Designing a nanobody against a VapC family toxin

The target is a type II toxin-antitoxin system VapC family toxin from Bacteroidota.

Target sequence: MGQRFLMDSNVLIDFVAQTIPEKGFLYVQNIIDNEFLIPTVVKIEVLGFNGNFPELMSKMREFVSLATLLPLEDLVVDETINLRRNSKRIKLGDAIIAATALVHQLVLITRNTQDFKNIPGLSFINAHEL

Starting nanobody, numbered sequentially along the chain: DVQLVESGGGLVQAGGSLRLSCAASGFTFSFSAMYWGRQAPGKGREWVSFIISVLDLTAYASSVKGRFTISRDNAKNTLYLQMNNLKPEDTALYYCAKGDGLDLGSFSSWGQGTQVTVSS

A model of the two together, with the target as the first chain:
């Protein structure tokens, strides 16, 4: 099938916490079961969460280890630089996520569509609103 | 609207057991992380146990580990807390909550609670 997807941090956290409404939850589950892609910055954000529950953090590490990590390679770095030069308000992490999606021609799954709506060529879906 | 109704509380002697139930409606129960918390008289709210099915994870506060067991029945939309070897310090209003994230302090939906009183 033609579409491939990239997961944002907030979607992973909400998927694990089971706070995504049913249609969106099943949509994300199907994506993860077929091809689970995340950029390097998303792994950092998800596993850098300061939780007070060692068992939860251990399980989160195992879950994230199932993902294929898309590295911050030269093409992604160049696109991140381009996005940062063209938008002074985009956060570095969001720029890396968007650049990864653009370089690899992926549809970004994110709750924070306002952060990405002005990026030319970027396709995104808010799983919470399906 | 999210509705959570706890039951099964009561008066019990130390060493005894109770099973609490939390009947849920107004959301997709099977796709929700669920929590038990308690509040003793004059004290702040404390978490007791939670279940996150996506991670195949159940967790317990150190004060109850080994004595309490959380479980769920998705067919009945019901969350349970089996409490064994009860102690006077377990006396509290017990309530369930639907999770809003992985931060236990961010619960947005709570039941009214059920009173558990453990006599010495």
């Amino acid at each position: 099938m033609g579409q491939r997807f990239l997961m944002d941090s907030n979607v992973l956290i909400d998927f694990v916490a089971q706070t995504i409404p049913e249609k969106g939850f099943l949509y994300v589950q199907n994506i993860i079961d077929n091809e689970f892609l995340i950029p390097t910055v998303v792994k950092i954000e998800v596993l850098g969460f300061n939780g007070n529950f060692p068992e939860l953090m251990s399980k989160m590490r195992e879950f994230v280890s199932l993902a294929t990590l898309l590295p911050l390679e030269d093409l992604v770095v160049d696109e991140t630089i381009n996005l940062r030069r063209n938008s002074k308000r985009i956060k570095l992490g969001d720029a890396i996520i968007a650049a990864t999606a653009l370089v690899h021609q992926l549809v970004l799954i994110t709750r924070n569509t306002q952060d990405f709506k002005n990026i030319p060529g970027l396709s995104f879906i808010n799983a919470h609103e399906l | 609207d999210v509705q959570l109704v706890e039951s099964g509380g009561g008066l019990v002697q130390a060493g005894g057991s109770l099973r609490l139930s939390c009947a849920a409606s107004g959301f997709t129960f099977s796709f929700s992380a669920m929590y038990w918390g308690r509040q003793a008289p004059g004290k702040g709210r404390e978490w007791v146990s939670f279940i996150i099915s996506v991670l195949d994870l159940t967790a317990y506060a150190s004060s109850v580990k080994g004595r309490f067991t959380i479980s769920r029945d998705n067919a009945k939309n019901t969350l349970y807390l089996q409490m064994n070897n009860l102690k006077p310090e377990d006396t509290a209003l017990y309530y369930c909550a639907k999770g809003d994230g992985l931060d236990l302090g961010s619960f947005s939906s709570w039941g009214q609670g059920t009173q558990v009183t453990v006599s010495s």

Nothing here has been measured: the structures and the effects on binding are all computed predictions.

The first candidate carries p.Thr28Glu and p.Phe31Trp in CDR1, where the binder's Thr28 rests against target Glu22, and its Phe31 against target Glu22, Phe25 and Leu26. Does it bind better than the parent, meaning the best design so far? No, predicted binding declines. The candidate cannot be placed reliably on the target, so its contacts are unknown. Glu28 may repel target Glu22, or tryptophan may be too bulky.

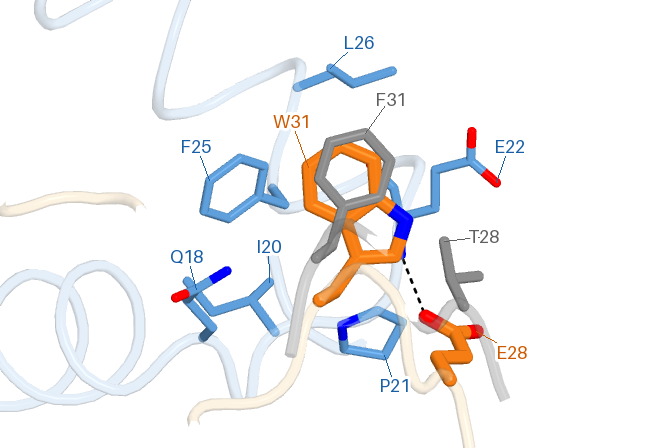
Mutations p.Thr28Glu and p.Phe31Trp, with old side chains gray, new ones orange, and target residues including Glu22, Phe25 and Leu26 blue. Throughout, dashed lines are the polar contacts of just the one model drawn; the discussion ignores those that don't recur across predictions.

In CDR3, binder Gly101 just grazes target Ala17 and Thr19. Does p.Gly101Ile leave binding intact? No, it is predicted to impair binding severely, and no dependable bound structure emerges. The loop may need a backbone shape that glycine allows, or lack room for a branched side chain.

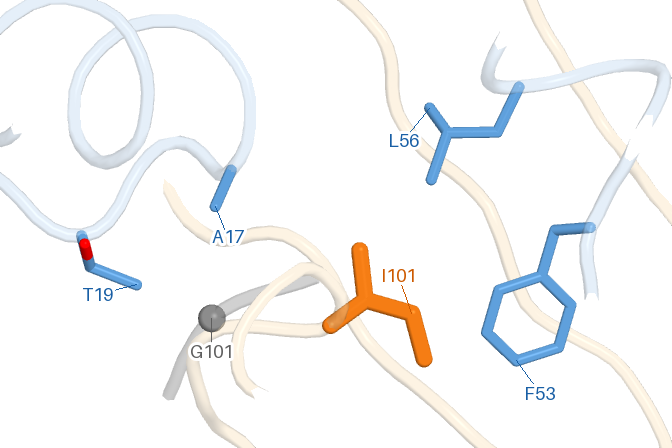
Mutation p.Gly101Ile with target Ala17, Thr19, Phe53 and Leu56.

Binder Ser32 in CDR1 brushes target Gln18, while Leu102 in CDR3 lies against target Val16, Ala17 and Met60. Do p.Ser32Thr and p.Leu102Asp reduce affinity? Yes, modelled affinity seems to decrease. Thr32 only skims target Ala17 and Gln18, Asp102 finds no lasting partner, and binder Leu104 shifts from target Phe53 to Met60. A carboxylate is probably a poor match for this nonpolar patch, though the two mutations are not tested separately.

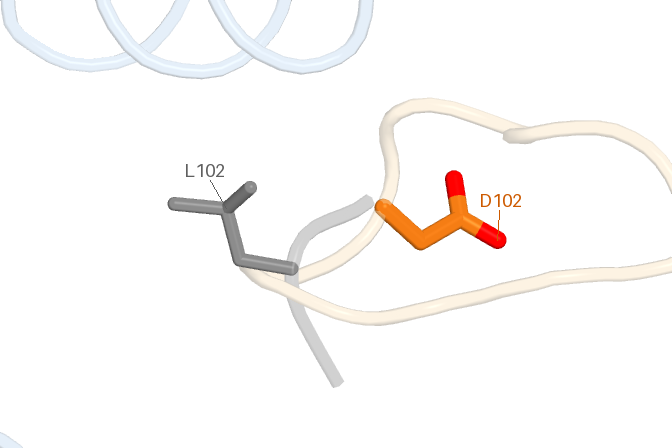
Mutation p.Leu102Asp, with the old binder laid onto the new pose and no target residue near enough to draw.

In CDR2, binder Ser53 makes a backbone hydrogen bond to target Gln18. Which direction does binding move with p.Ser53Thr? Upward, in the prediction, and this candidate becomes the parent. Thr53 keeps the backbone bond and adds a side-chain hydrogen bond to Gln18, while binder Ala33 settles against the same glutamine. Threonine's extra methyl group may hold the hydroxyl in a useful orientation.

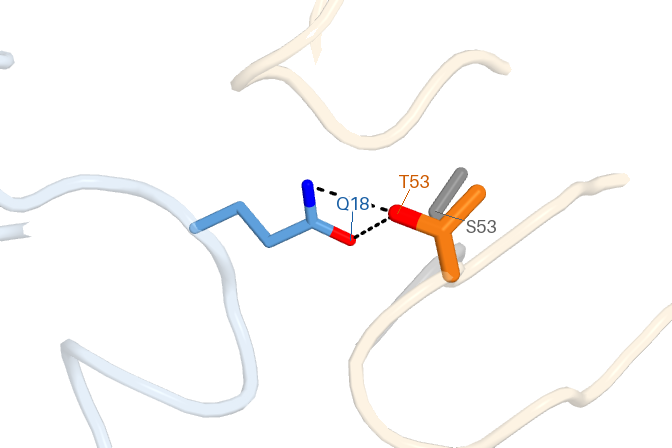
Mutation p.Ser53Thr with target Gln18.

Binder Phe31 now makes a backbone hydrogen bond to target Gln18, besides touching Glu22, Phe25 and Leu26. Following p.Phe31His, how does the candidate compare with the parent? It is predicted to bind worse. His31 keeps target Glu22 and Phe25 but loses Leu26 and the Gln18 bond. Other contacts shift too: binder Val54 loses its backbone bond to target Gln18, while binder Lys65 gains a salt bridge to target Glu55. In this parent, the smaller, more polar ring may cover the target helix less well.

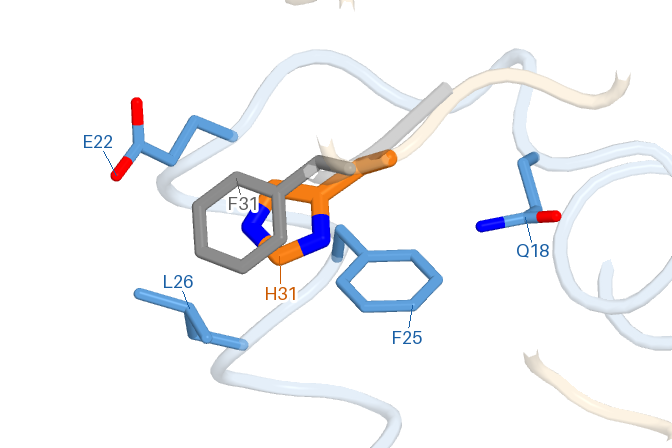
Mutation p.Phe31His with target Gln18, Glu22, Phe25 and Leu26.

Binder Ile52 in CDR2 makes only glancing contact with target Val16, Gln18 and Leu56. Does p.Ile52Arg improve on the parent? No, computed binding declines sharply, and the binder's position becomes uncertain. A lightly touching residue can still lie in an enclosed, largely nonpolar space, where arginine's charge would be costly to bury.

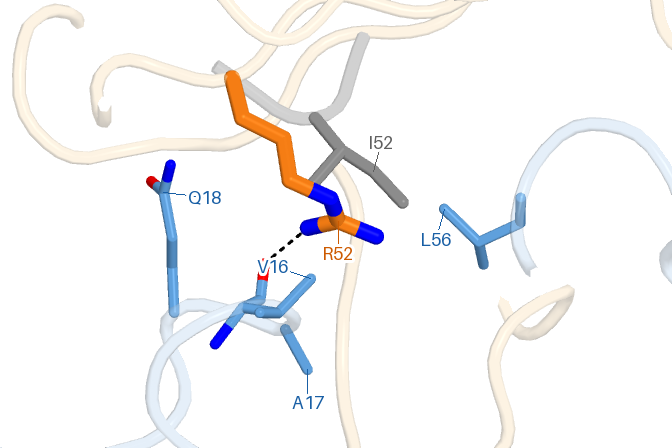
Mutation p.Ile52Arg with target Val16, Ala17, Gln18 and Leu56.

Another candidate pairs p.Ile52Leu, at that same site, with p.Leu104Gln in CDR3, where the leucine leans on target Phe53. Does binding remain intact? No, it is predicted to suffer greatly. There is no trustworthy complex to inspect. Glutamine may weaken the nonpolar cover over Phe53, and leucine's different branching may fit position 52 poorly; either could account for the loss.

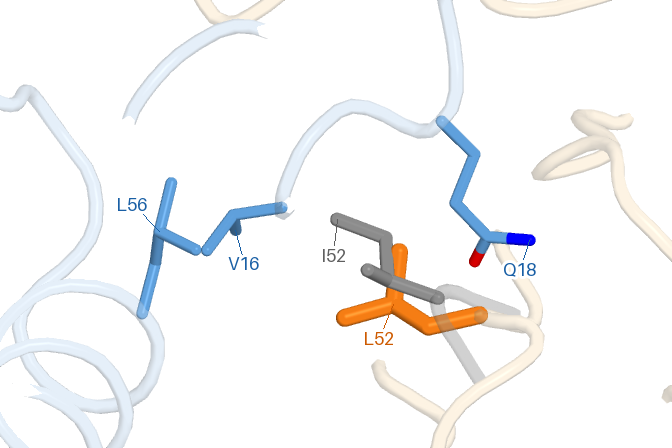
Mutation p.Ile52Leu, with the candidate laid onto the parent's pose beside target Val16, Gln18 and Leu56.

Binder Thr53 hydrogen-bonds to target Gln18, and Leu57, also in CDR2, lies along target Glu55, Leu56 and Lys59. Do p.Thr53Ser and p.Leu57Met reduce affinity? Yes, predicted affinity seems to fall. Met57 keeps the leucine's partners and also reaches target Phe53, but Gln18 loses its bonds to the side chain at binder position 53 and the backbone of binder Phe31. This fits the earlier preference for threonine, although methionine's own effect is unknown.

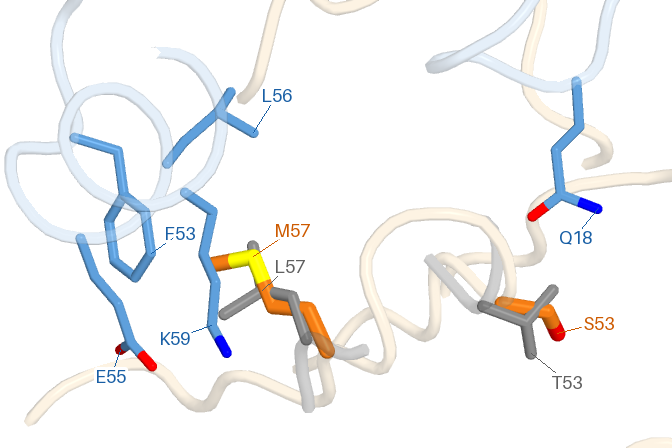
Mutations p.Thr53Ser and p.Leu57Met with target Gln18, Phe53, Glu55, Leu56 and Lys59.

Binder Leu55 in CDR2 nestles among target Val16, Lys59, Met60 and Phe63. Which way does binding move with p.Leu55His? Steeply downward, by prediction, with no convincing bound arrangement. These target residues form a greasy surface spanning two helices, which probably suits leucine much better than a flat, polar ring.

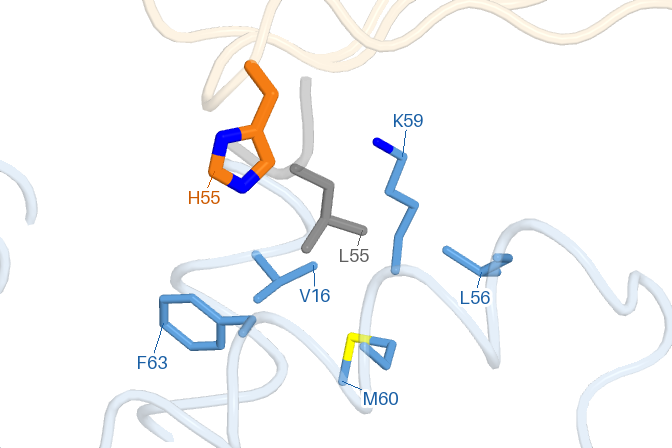
Mutation p.Leu55His, with the candidate laid onto the parent's pose beside target Val16, Leu56, Lys59, Met60 and Phe63.

Back in CDR1, binder Phe31 covers target Glu22, Phe25 and Leu26, and binder Ala33 meets target Gln18. Following p.Phe31Arg and p.Ala33Met, how does the candidate compare with the parent? It is predicted to bind far worse. Arg31 forms a salt bridge with Glu22 and keeps Phe25 but gives up Leu26. Met33 lies against target Ala17, and binder Thr53 loses its side-chain bond to Gln18. The new charge pair apparently cannot offset the disturbed packing and hydrogen bonding.

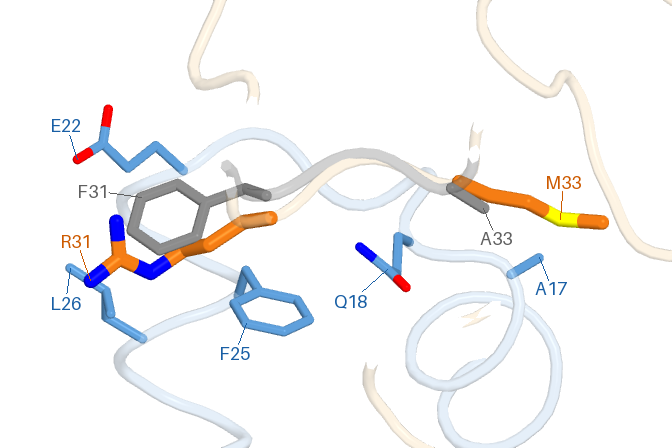
Mutations p.Phe31Arg and p.Ala33Met with target Ala17, Gln18, Glu22, Phe25 and Leu26.

In CDR3, binder Asp100 grazes target Thr19, and binder Asp103 has no consistent partner on the target. Do p.Asp100Ala and p.Asp103Glu improve binding? No, modelled binding declines. Ala100 still grazes Thr19 and Glu103 remains unengaged, so the contacts do not explain the result.

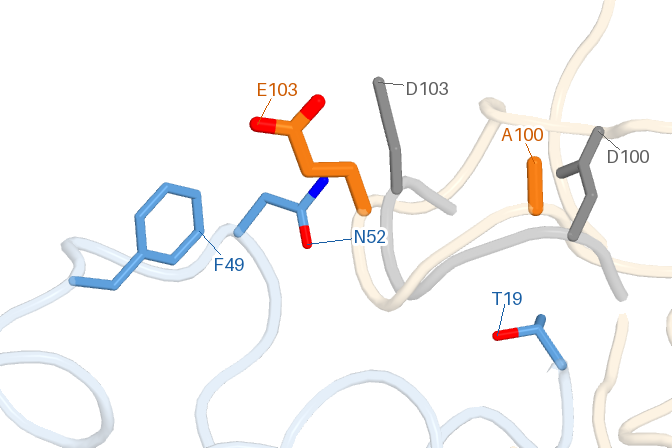
Mutations p.Asp100Ala and p.Asp103Glu with target Thr19, Phe49 and Asn52.

The next candidate combines p.Asp103Glu, at that unengaged position, with p.Ala33Asn, where the alanine touches target Gln18. Does the pair leave binding intact? Yes, and predicted binding improves, so both mutations join the parent. Asn33 stays against Gln18 and hydrogen-bonds to the backbone of target Val16 and Ala17, while Glu103 reaches target Phe49. Binder Phe31 and Thr53 lose their hydrogen bonds to Gln18. A short amide that satisfies the target's backbone is a plausible source of the gain, but Asn33 is not tested alone.

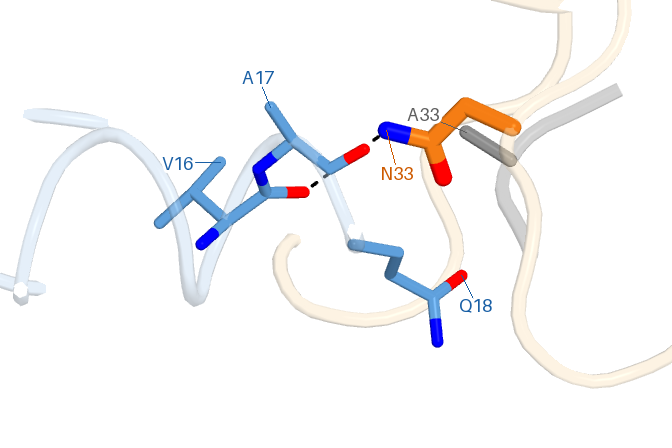
Mutation p.Ala33Asn with target Val16, Ala17 and Gln18.

In this parent, binder Phe31 sits against target Glu22 and Phe25. Does p.Phe31Tyr reduce affinity? Yes, computed affinity seems to decrease. Tyr31 touches target Phe25 and Leu26 and makes a backbone bond to Gln18. Despite some gains elsewhere, binder Asn33 loses its bond to target Ala17, and binder Leu102 leaves target Met60. Accommodating the added hydroxyl may shift the binder away from more valuable contacts.

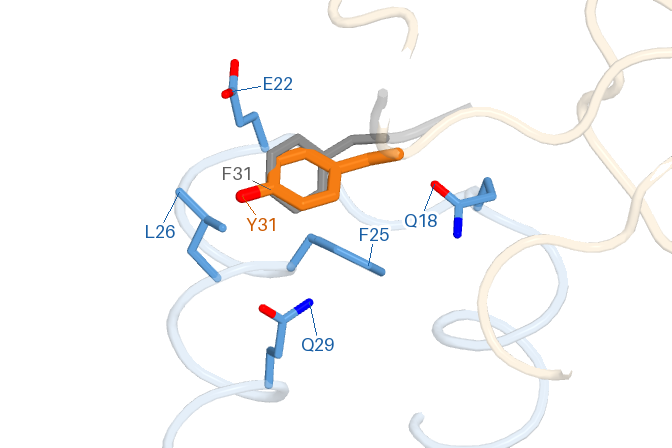
Mutation p.Phe31Tyr, with the old binder laid onto the new pose beside target Gln18, Glu22, Phe25, Leu26 and Gln29.

Binder Gly101 skims target Ala17 and Thr19, and its neighbour Leu102 covers target Val16, Ala17 and Met60. Which direction does binding take with p.Gly101Asp and p.Leu102Ile? Far downward, in the prediction. Asp101 makes only faint contacts, Ile102 trades Met60 for target Phe49, and binder Ala59 parts from target Phe53. Losing the glycine or changing the leucine's branching may reshape CDR3.

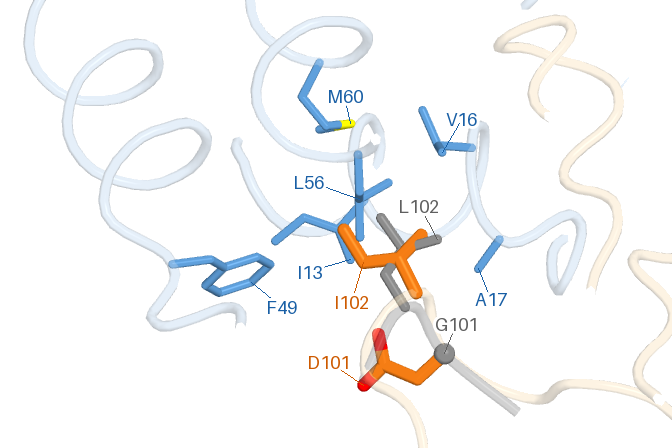
Mutations p.Gly101Asp and p.Leu102Ile with target Ile13, Val16, Ala17, Phe49, Leu56 and Met60.

That same leucine changes in a candidate carrying p.Leu102Met and p.Thr58Arg, the latter at a CDR2 residue that scarcely reaches target Glu55. How does it compare with the parent? It is expected to bind worse. Arg58 forms no lasting contact, despite the nearby acid. Met102 keeps target Val16 and Ala17 but loses Met60, and binder Val54 slips off target Gln18. Leucine's shape may matter as well as its nonpolar character, though arginine could share the blame.

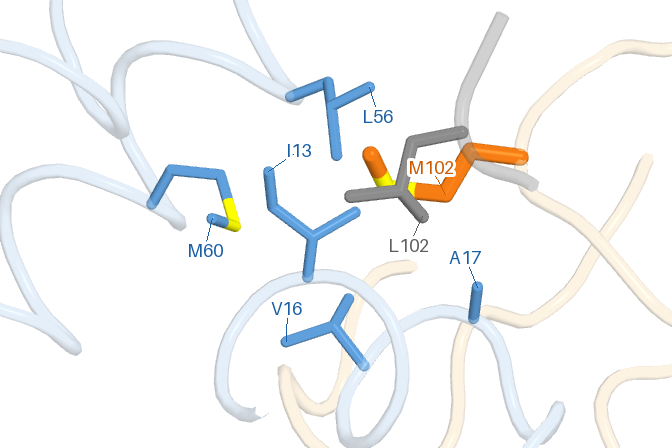
Mutation p.Leu102Met with target Ile13, Val16, Ala17, Leu56 and Met60.

Binder Asn33 bonds to the backbone of target Val16 and Ala17, and binder Phe50 in CDR2 rests on target Phe53. Do p.Asn33Ile and p.Phe50Val improve binding? No, predicted binding drops heavily, and no reliable placement is found. Isoleucine's side chain cannot make hydrogen bonds and valine lacks the ring's reach, so two separate anchors may be lost together.

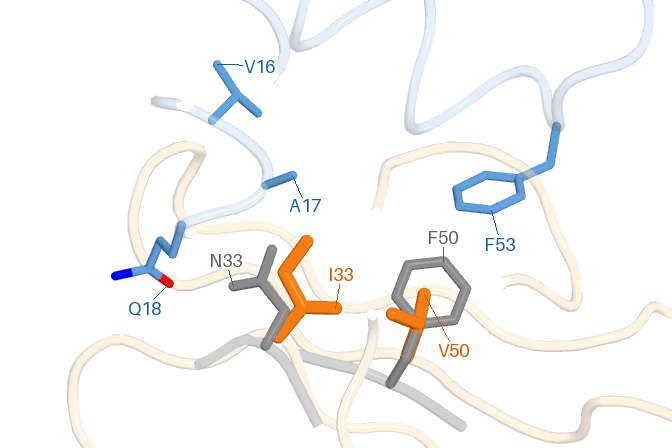
Mutations p.Asn33Ile and p.Phe50Val with target Val16, Ala17, Gln18 and Phe53.

Binder Phe31 contacts target Glu22 and Phe25, while binder Ile52 only brushes target Val16 and Leu56. Do p.Phe31His and p.Ile52Phe leave binding intact? Yes, and they improve predicted binding, making this the parent. His31 hydrogen-bonds to Glu22 and keeps Phe25, and Phe52 presses against Leu56. Binder Thr53 regains its side-chain bond to target Gln18, and binder Val54 exchanges Gln18 for target Phe63. Since His31 alone is unfavorable in an earlier parent, the gain may come from Phe52 filling spare space, or histidine may suit its changed surroundings.

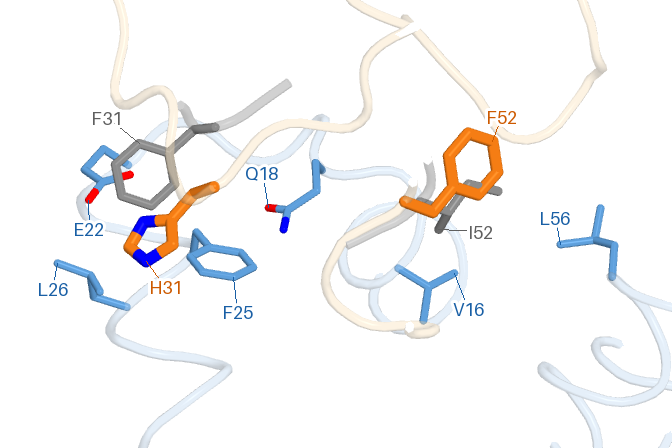
Mutations p.Phe31His and p.Ile52Phe with target Val16, Gln18, Glu22, Phe25, Leu26 and Leu56.

Binder Val54 in CDR2 is now surrounded by target Phe15, Val16, Phe25 and Phe63, whereas Gly99 in CDR3 makes no regular contact. Do p.Val54Tyr and p.Gly99Val reduce affinity? Yes, predicted affinity seems to fall a long way, leaving the bound structure unresolved. Tyrosine probably overfills the hollow that holds valine, and replacing the glycine may also strain CDR3.

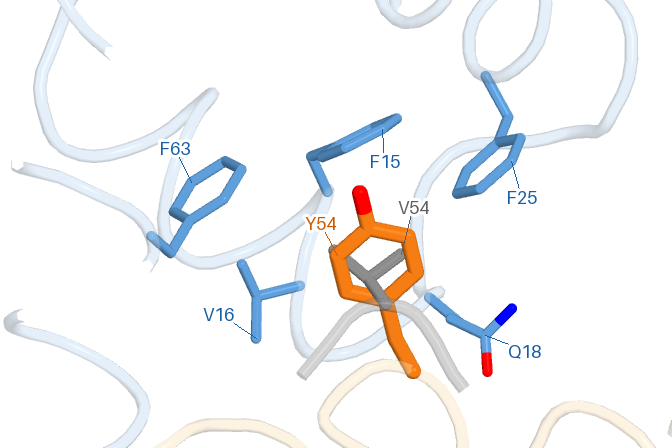
Mutation p.Val54Tyr with target Phe15, Val16, Gln18, Phe25 and Phe63.

The best design overall carries p.Phe31His, p.Ala33Asn, p.Ile52Phe, p.Ser53Thr and p.Asp103Glu. It is predicted to bind far better than the starting nanobody, with moderate confidence in its modelled interface.

Final sequence: DVQLVESGGGLVQAGGSLRLSCAASGFTFSHSNMYWGRQAPGKGREWVSFIFTVLDLTAYASSVKGRFTISRDNAKNTLYLQMNNLKPEDTALYYCAKGDGLELGSFSSWGQGTQVTVSS

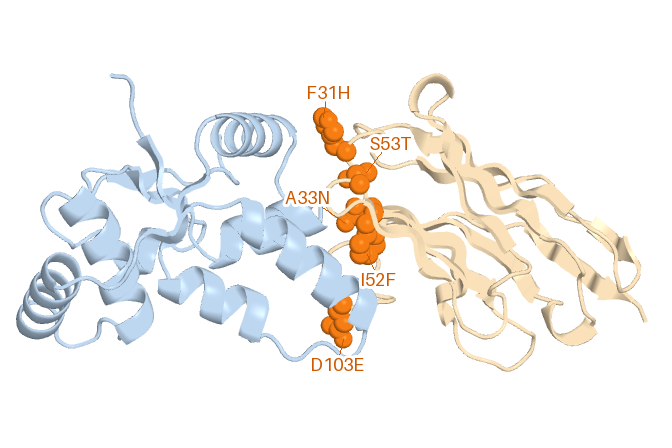
The whole final complex, with the target pale blue, the binder pale orange, and side chains that differ from the start as orange spheres.

Against this target, the predictions favor a closely fitted nonpolar core. Binder Val54 and Leu55 supply compact aliphatic side chains around target Val16 and Phe63, binder Phe52 and Leu57 cover target Leu56, and binder Leu102 spans target Val16, Ala17 and Met60. The binder's Trp47, Phe50, Ala59 and Leu104 provide a nonpolar setting for target Phe53.

Beside that core, the predictions favor modestly sized hydrogen-bonding side chains: binder Thr53 for target Gln18, and binder Asn33 for the backbone of target Val16 and Ala17, although Asn33 is favored only as tested, alongside Glu103. Binder position 31 suits a ring against target Phe25, either phenylalanine or, in the company of Asn33 and Phe52, histidine.

They argue against charged or polar replacements at binder positions 52, 55, 102 and 104, larger side chains at 31 and 54, bulky nonpolar ones at 33, and replacing Gly101. The clearest warnings come from p.Ile52Arg, p.Leu55His, p.Gly101Ile and p.Phe31Tyr, each tested alone; the others rest on paired mutations and are less certain.